The target is a DUF2240 family protein from Thermoplasmata.

Target sequence: MGDGEIIEDAKRTIAFVFERSGKRGVSPSDFYLTLSMDLRWCSIEKAKRFLRYAMDKKLISNIEGKLYPNFPLDDIEIPFGFRPKIFDEIEVEEELKERIVHWISDSTGKSVDEIWREVENISAEKSLHIEVAALFYANKLGLDVGKYIDEVRNFLRSG

Starting minibinder sequence: MKKEQIESYELLEKILESKDPKNIQAIPVIDLKTGKPMYVFLYKTKDGYILIVLKEEFLDEEMKEFARKLFQ

Backbone model:
């Protein structure tokens, strides 16, 4: 499936959720639960990953805690019996560095932008790969980095 | 930097004298500025981890062998 087809499948998925809600803005919790519990198209974890994908591709904006589509929903045709292929056909798995940064954000409440800035500073100062610098930052904040040590080691060994 | 590396090595030596090697892990890395090998040692304590960055050039052969064994 090409990148353009993946984006169109994502747009249909988003349009389905927003049209089902009847609201212009949807909370992240409602977005996840619609995909995972109401529609049963994916797990809650895949729904969270899909939202991050959609925001990275600028298909959704988060404004003051509510999600808005960045494209006209009227232009999206949703066929009868639509079931998205994006949860089966594209890898929605985050890169290791993104997973660690999002874990820090979820654990501390710090913004992702602040965490990236601090991790990049440590990386530059200590001449470390981003994944290692993220462990340094998480440890400085009091988080238990033990669950990521083996994964980071294995990641750097294959690279 | 040399002074910091000596202090880091001495800290690692003190940790190893505790004779609790099960609480020490290492990640082999490359110094991104120079391309030379480094190690990140992680020592688990009750309060979290102590992380020690040591450039391979500051390690003697005994410590290099110890670091290599931690990857197995």
């Amino acid at each position: 499936m090409g990148d353009g087809e993946i984006i169109e499948d994502a747009k249909r998925t988003i349009a389905f959720v927003f049209e089902r809600s009847g609201k212009r803005g949807v909370s992240p919790s409602d977005f996840y639960l619609t995909l995972s519990m109401d529609l049963r198209w994916c797990s809650i974890e895949k729904a969270k990953r899909f939202l991050r994908y959609a925001m990275d591709k600028k298909l959704i904006s988060n404004i003051e805690g509510k999600l808005y589509p960045n494209f006209p929903l009227d232009d999206i045709e949703i066929p009868f019996g639509f079931r998205p292929k994006i949860f089966d056909e594209i890898e929605v798995e985050e890169e290791l560095k993104e997973r660690i940064v999002h874990w820090i954000s979820d654990s501390t409440g710090k913004s992702v932008d602040e965490i990236w800035r601090e991790v990049e500073n440590i990386s530059a100062e200590k001449s470390l790969h981003i994944e290692v610098a993220a462990l340094f930052y998480a440890n400085k904040l009091g988080l238990d980095v033990g669950k990521y040590i083996d994964e980071v080691r294995n990641f750097l060994r294959s690279g | 930097m040399k002074k910091e590396q000596i202090e880091s090595y001495e800290l690692l030596e003190k940790i190893l004298e505790s004779k609790d090697p099960k609480n020490i892990q290492a990640i082999p890395v490359i110094d991104l500025k120079t391309g030379k090998p480094m190690y990140v040692f992680l020592y688990k304590t009750k309060d979290g981890y102590i992380l020690i960055v040591l450039k391979e050039e500051f390690l003697d052969e005994e410590m290099k062998e110890f670091a290599r064994k931690l990857f197995q």

All structures and changes in binding described here come from computation, not experiment.

## Design 1: four scattered sites

What do M38Y, V40Y, G48T and F71R do to the starting binder, the first template? Its Val40, on strand 2, rests against target Phe136, while Met38, Gly48 and Phe71 only graze the target.

Result: A large loss is predicted, with no reliable binding pose. Tyrosine may be too big for position 40, though any of the substitutions could contribute.

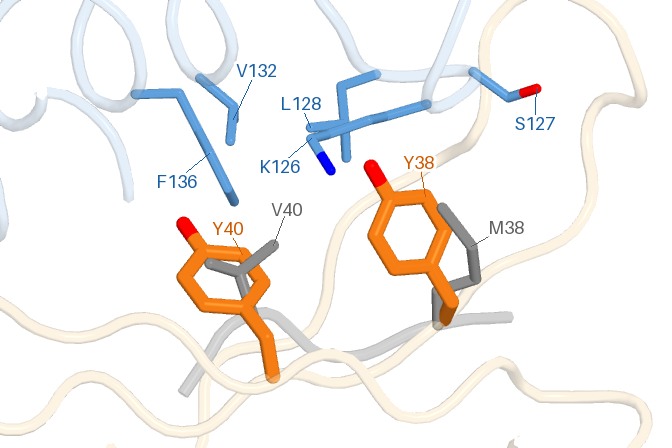
V40Y and M38Y overlaid on the template's pose near target Leu128 and Phe136, with old side chains gray, new ones orange and target residues blue. Each close-up shows one of several predicted models, with close polar atoms joined by dashes; only those that persist from model to model count as bonds in the text.

## Design 2: strands and loop

What about A26Q, D31E, L32A and L51F? Ala26's backbone hydrogen-bonds to target Arg153, Asp31 and loop residue Leu32 bond to target Ser127, and Leu51, on strand 3, touches target Phe136 and Asn139.

Result: The set is predicted to be deleterious. Phe51 adds target Leu135, but both bonds to Ser127 disappear, and alanine probably cannot replace Leu32's packing.

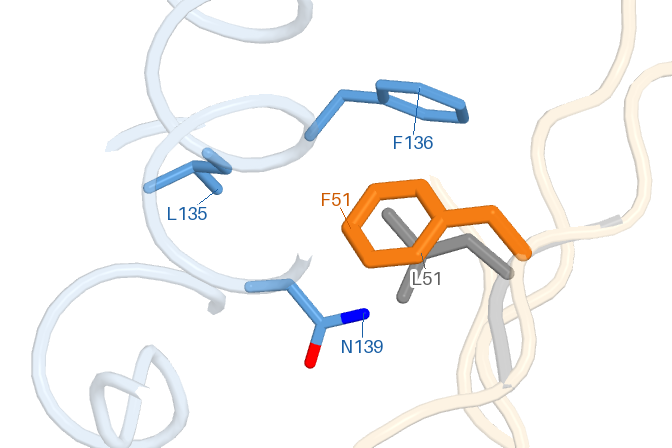
L51F beside target Leu135, Phe136 and Asn139.

## Design 3: positions 31 and 51

How does L51F, beside target Phe136, fare with D31N, which neutralizes the aspartate bonded to target Ser127?

Result: The pair gives a predicted loss. Asn31 only brushes Ser127, and binder Val40 and Val53 leave Phe136. Either change could be responsible.

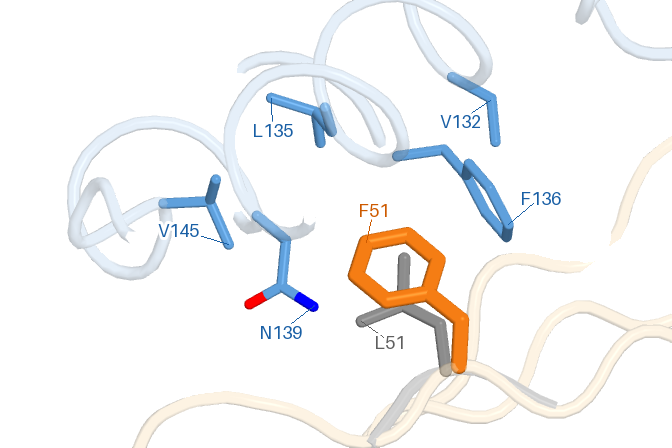
L51F among target Val132, Leu135, Phe136 and Asn139.

## Design 4: positions 33 and 40

What follows from K33M, in the loop touching target Ser127, and V40F, against target Phe136?

Result: They are predicted to be strongly deleterious, leaving no dependable pose. A second loss with a ring at position 40 suggests crowding.

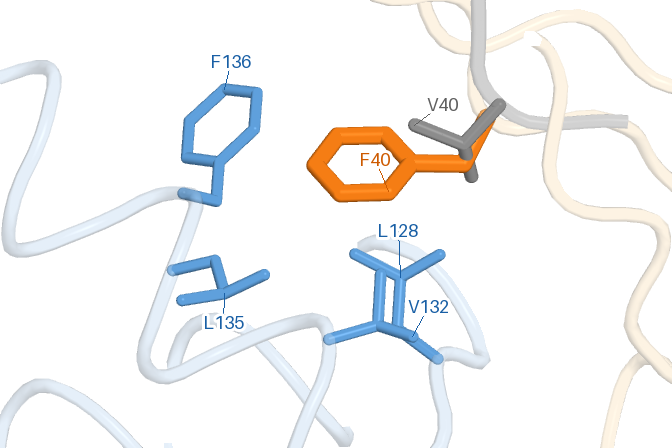
V40F near target Val132, Leu135 and Phe136.

## Design 5: entering the loop

What if D31S and L32Y replace both hydrogen-bond partners of target Ser127? Leu32 also lies against target Leu128 and His129.

Result: The predicted loss is large, and the binder cannot be placed with confidence. Tyrosine may fit poorly where leucine supported the backbone pairing.

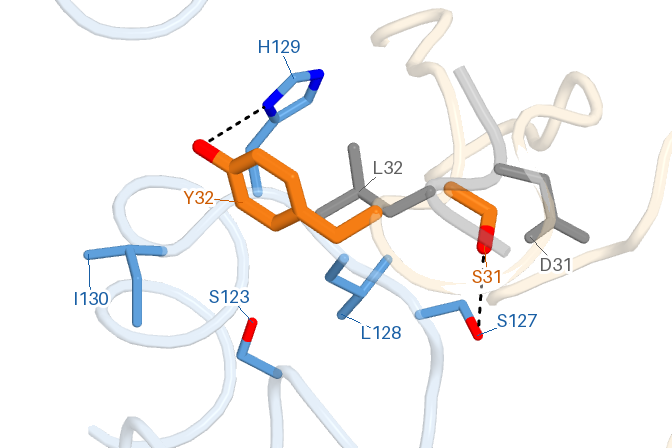
L32Y and D31S by target Ser127, Leu128 and His129.

## Design 6: early strand 1

How do Q25D and A26V fare? Gln25 touches target Ile149, and Ala26's backbone bonds to target Arg153.

Result: The pair is predicted to be beneficial and enters the template. Both contacts persist, and Asp25 adds a salt bridge to Arg153, which plausibly outweighs repulsion from target Asp150. Valine's preference for strands may also help.

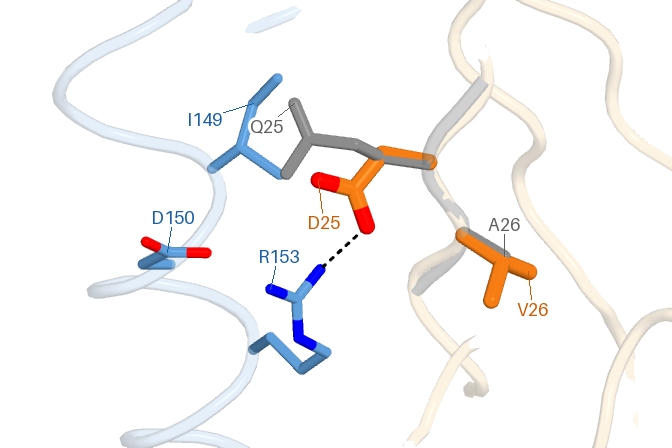
Q25D and A26V with target Ile149, Asp150 and Arg153.

## Design 7: strand 3

What happens when L51S and V53W change two side chains lying against target Phe136?

Result: A large predicted loss follows, without a trustworthy pose. Serine probably gives up hydrophobic cover, while tryptophan may overfill its space.

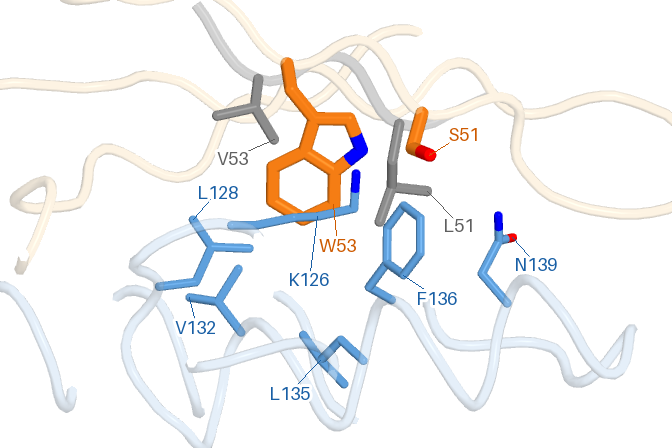
V53W and L51S around target Leu128, Phe136 and Asn139.

## Design 8: across the interface

What comes of D25Q, P28A, L32H and Y49H? Asp25 and Pro28 meet target Arg153, Leu32 pairs with target Ser127, and Tyr49 covers target Val145, Gly146 and Ile149.

Result: This combination is predicted to be strongly deleterious. No convincing pose emerges, perhaps because the salt bridge goes and two packing residues become more polar.

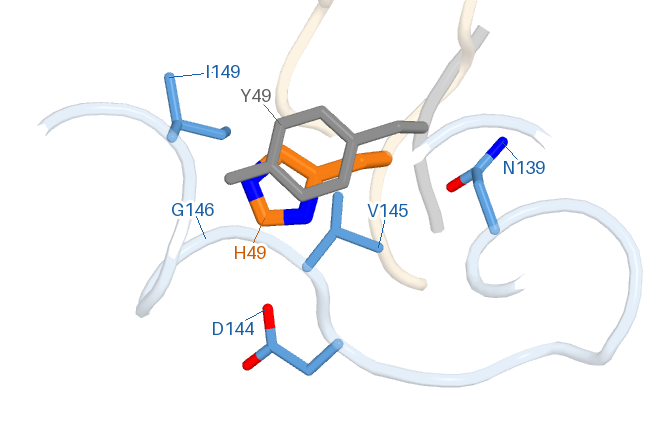
Y49H near target Val145, Gly146 and Ile149.

## Design 9: positions 29 and 38

What is the effect of V29L and M38Y, which enlarge two strand residues that only skim target Leu128 and its neighbors?

Result: The predicted loss is large, with no settled pose. Light contact may not mean spare room, although the contacts do not reveal the cause.

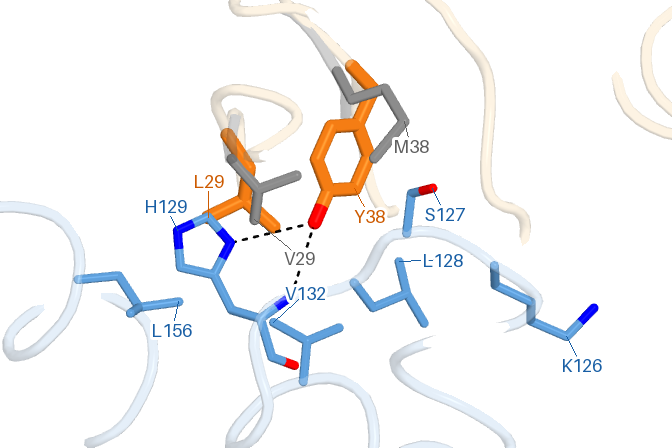
M38Y and V29L near target Ser127, Leu128 and His129.

## Design 10: similar side chains

How about K33R and Y49F? Lys33 bonds to the backbone of target Ala124 and touches Ser127, while Tyr49 spans target Val145, Gly146 and Ile149.

Result: The pair is predicted to be deleterious. Phe49 keeps tyrosine's contacts and Arg33 adds a hydrogen bond to Ser127, so the contacts leave this loss unexplained.

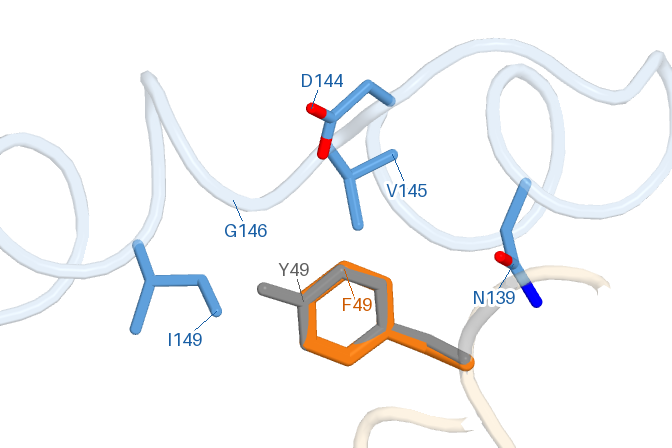
Y49F beside target Asn139, Val145 and Ile149.

## Design 11: positions 2 and 30

What do K2S and I30T bring? Lys2 has no lasting target contact, and Ile30, on strand 1, grazes target Ser127 and His129.

Result: They bring a predicted gain and are carried forward. The contacts stay the same and offer no explanation, though polar threonine may suit a largely uncovered strand position.

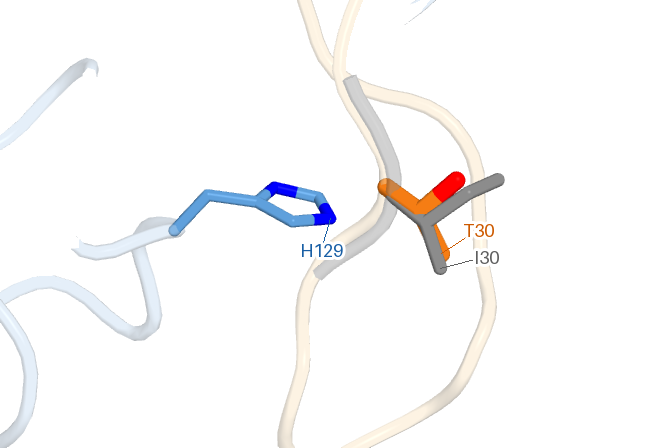
I30T next to target His129.

## Design 12: along strand 1

How does the template respond to V26A, I27L, V29A and K33R? Val26 bonds to target Arg153, Ile27 touches target Ile149 and Arg153, Val29 makes glancing contacts, and Lys33 meets target Ser127.

Result: A large loss is predicted. Leu27 trades target Ile149 for Val152, and binder Asp25, Pro28 and Val40 lose packing. Removing three beta-branched residues may loosen the strand.

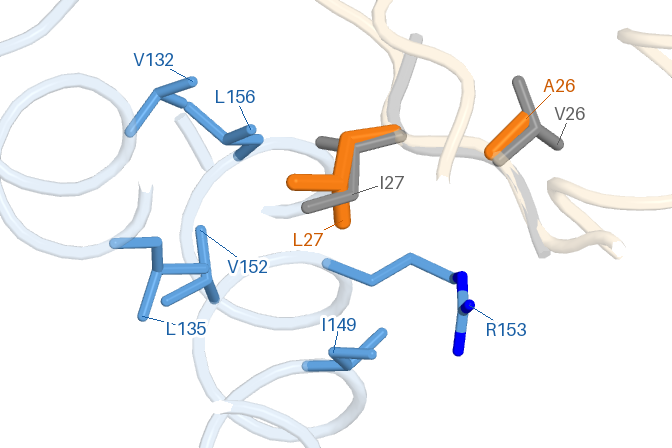
I27L and V26A by target Ile149, Val152 and Arg153.

## Design 13: the first two helices

What results from S8G and P21R, at helical positions with no steady hold on the target?

Result: Together they are predicted to be beneficial, and the template takes both. Neither engages the target, but binder Ile27 gains target Val152 and Asp31 bonds to target Ser127 again, suggesting an indirect effect.

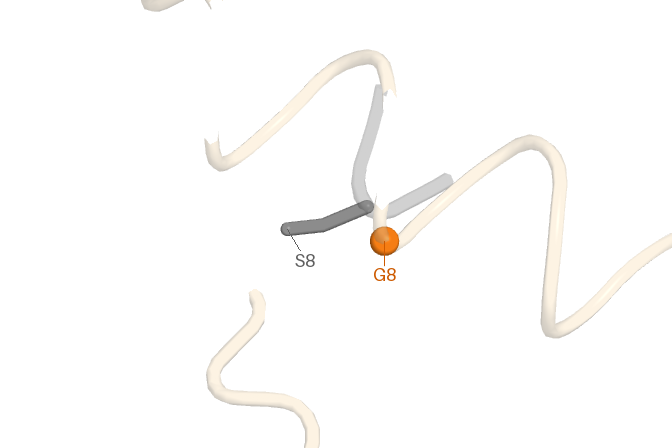
S8G, with no target residue close enough to draw.

## Design 14: strand 2

What if V40N puts an amide against target Phe136 and L42F puts a ring against target Ile149?

Result: The outcome is a large predicted loss. Asn40 shifts to target Val132 and Phe42 adds target Leu135, while binder Asp31 and Leu32 lose their bonds to target Ser127. Polarity or bulk on this hydrophobic patch may displace the loop.

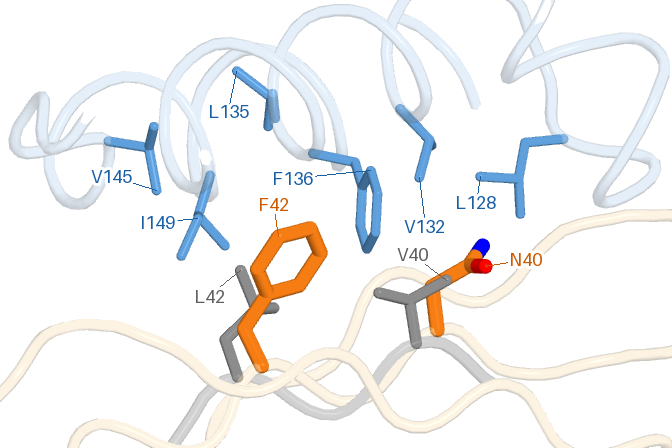
L42F and V40N facing target Val132, Leu135, Phe136 and Ile149.

## Design 15: positions 28 and 49

How do P28Y and Y49R perform? Pro28 leans on target Arg153, and Tyr49 on target Val145, Gly146 and Ile149.

Result: They are predicted to be strongly deleterious. Arg49 forms a salt bridge with target Asp144 but leaves Val145 and Gly146, and Tyr28 loses Arg153. The new charge pair apparently cannot repay the lost packing.

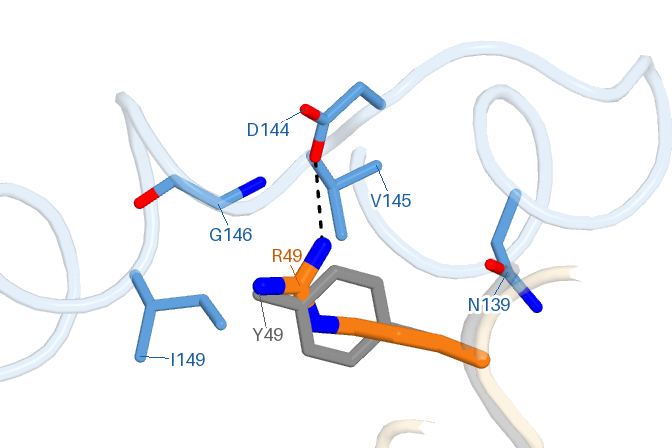
Y49R near target Asp144, Val145 and Ile149.

## Design 16: positions 26 and 33

What about V26P, where the backbone bonds to target Arg153, with K33R, beside target Ala124 and Ser127?

Result: The prediction is a large loss. Pro26 keeps the bond and Arg33 adds one to Ser127, but binder Ile27 leaves target Val152 and Arg153. Proline may distort the strand.

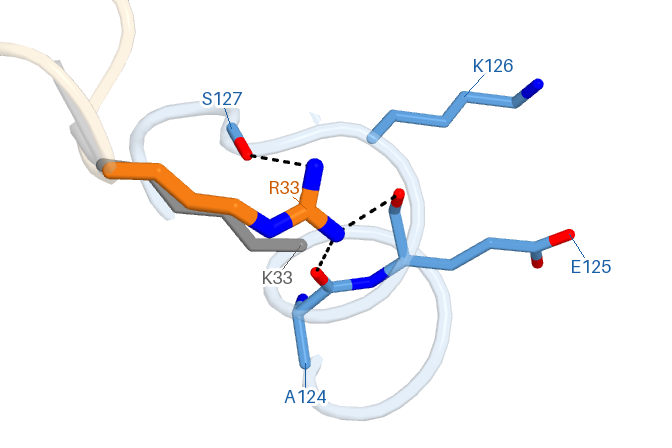
K33R beside target Ala124 and Ser127.

## Design 17: two leucines

What do L42F and L51W do? Leu42 contacts target Ile149, and Leu51 contacts target Phe136 and Asn139.

Result: The pair is predicted to be strongly deleterious. Trp51 reaches target Val132 and Leu135 but loses Asn139, and binder Val40 and Val53 leave Phe136. Two large rings may hold the sheet too far out.

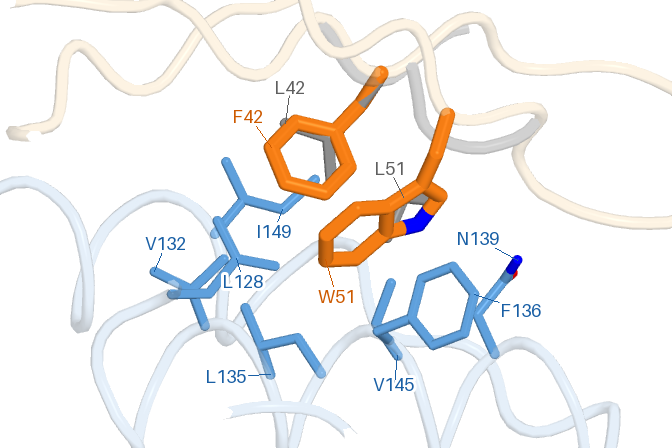
L51W and L42F among target Leu135, Phe136 and Ile149.

## Design 18: helices and strands

How do Y9K, V29T, L51F and F71T fare? Tyr9 has no steady contact, Val29 skims the target, Leu51 touches target Phe136 and Asn139, and Phe71's backbone bonds to target Arg157.

Result: A predicted gain makes this the template. Phe51 adds target Leu135 and binder Thr30 now hydrogen-bonds to target His129, although positions 31 and 71 lose their bonds. Since L51F also appears in two losses, the benefit probably depends on the other substitutions or the changed template.

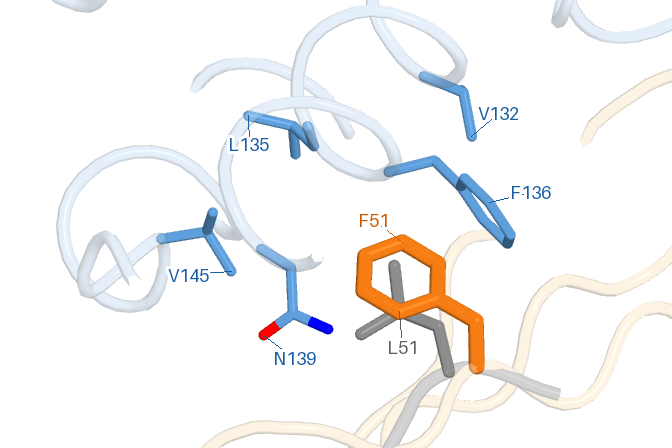
L51F against target Leu135, Phe136 and Asn139.

## What does this target want?

Design 18 is the best overall, with a large predicted gain over the start and a confidently modelled interface. It carries K2S, S8G, Y9K, P21R, Q25D, A26V, V29T, I30T, L51F and F71T.

Final sequence: MSKEQIEGKELLEKILESKDRKNIDVIPTTDLKTGKPMYVFLYKTKDGYIFIVLKEEFLDEEMKEFARKLTQ

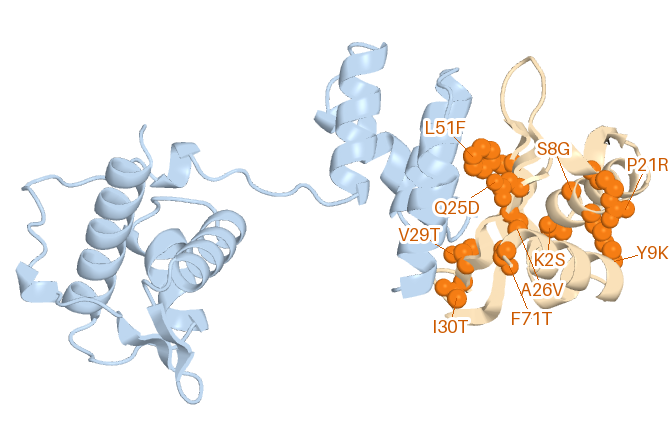
The final complex, with the target pale blue, the binder pale orange and side chains that differ from the start as orange spheres.

The predictions favor a sheet with closely fitted hydrophobic side chains. Binder Ile27, Leu42 and Tyr49 surround target Ile149, leucine or phenylalanine at 51 covers target Phe136, and compact Val40 and Val53 meet target Val132 and Leu128.

Around that patch they favor polar anchors: acidic Asp25 and the Val26 backbone for target Arg153, Thr30 for target His129, the Leu32 backbone for target Ser127, and Lys33 for target Ala124. Binder Glu4 also forms a salt bridge with target Lys126.

They disfavor rings at 38, 40 or 42, tryptophan at 51 or 53, proline at 26, arginine at 33, and replacing Leu32 or Tyr49. Every design combines substitutions, so these preferences are inferred from groups rather than single changes.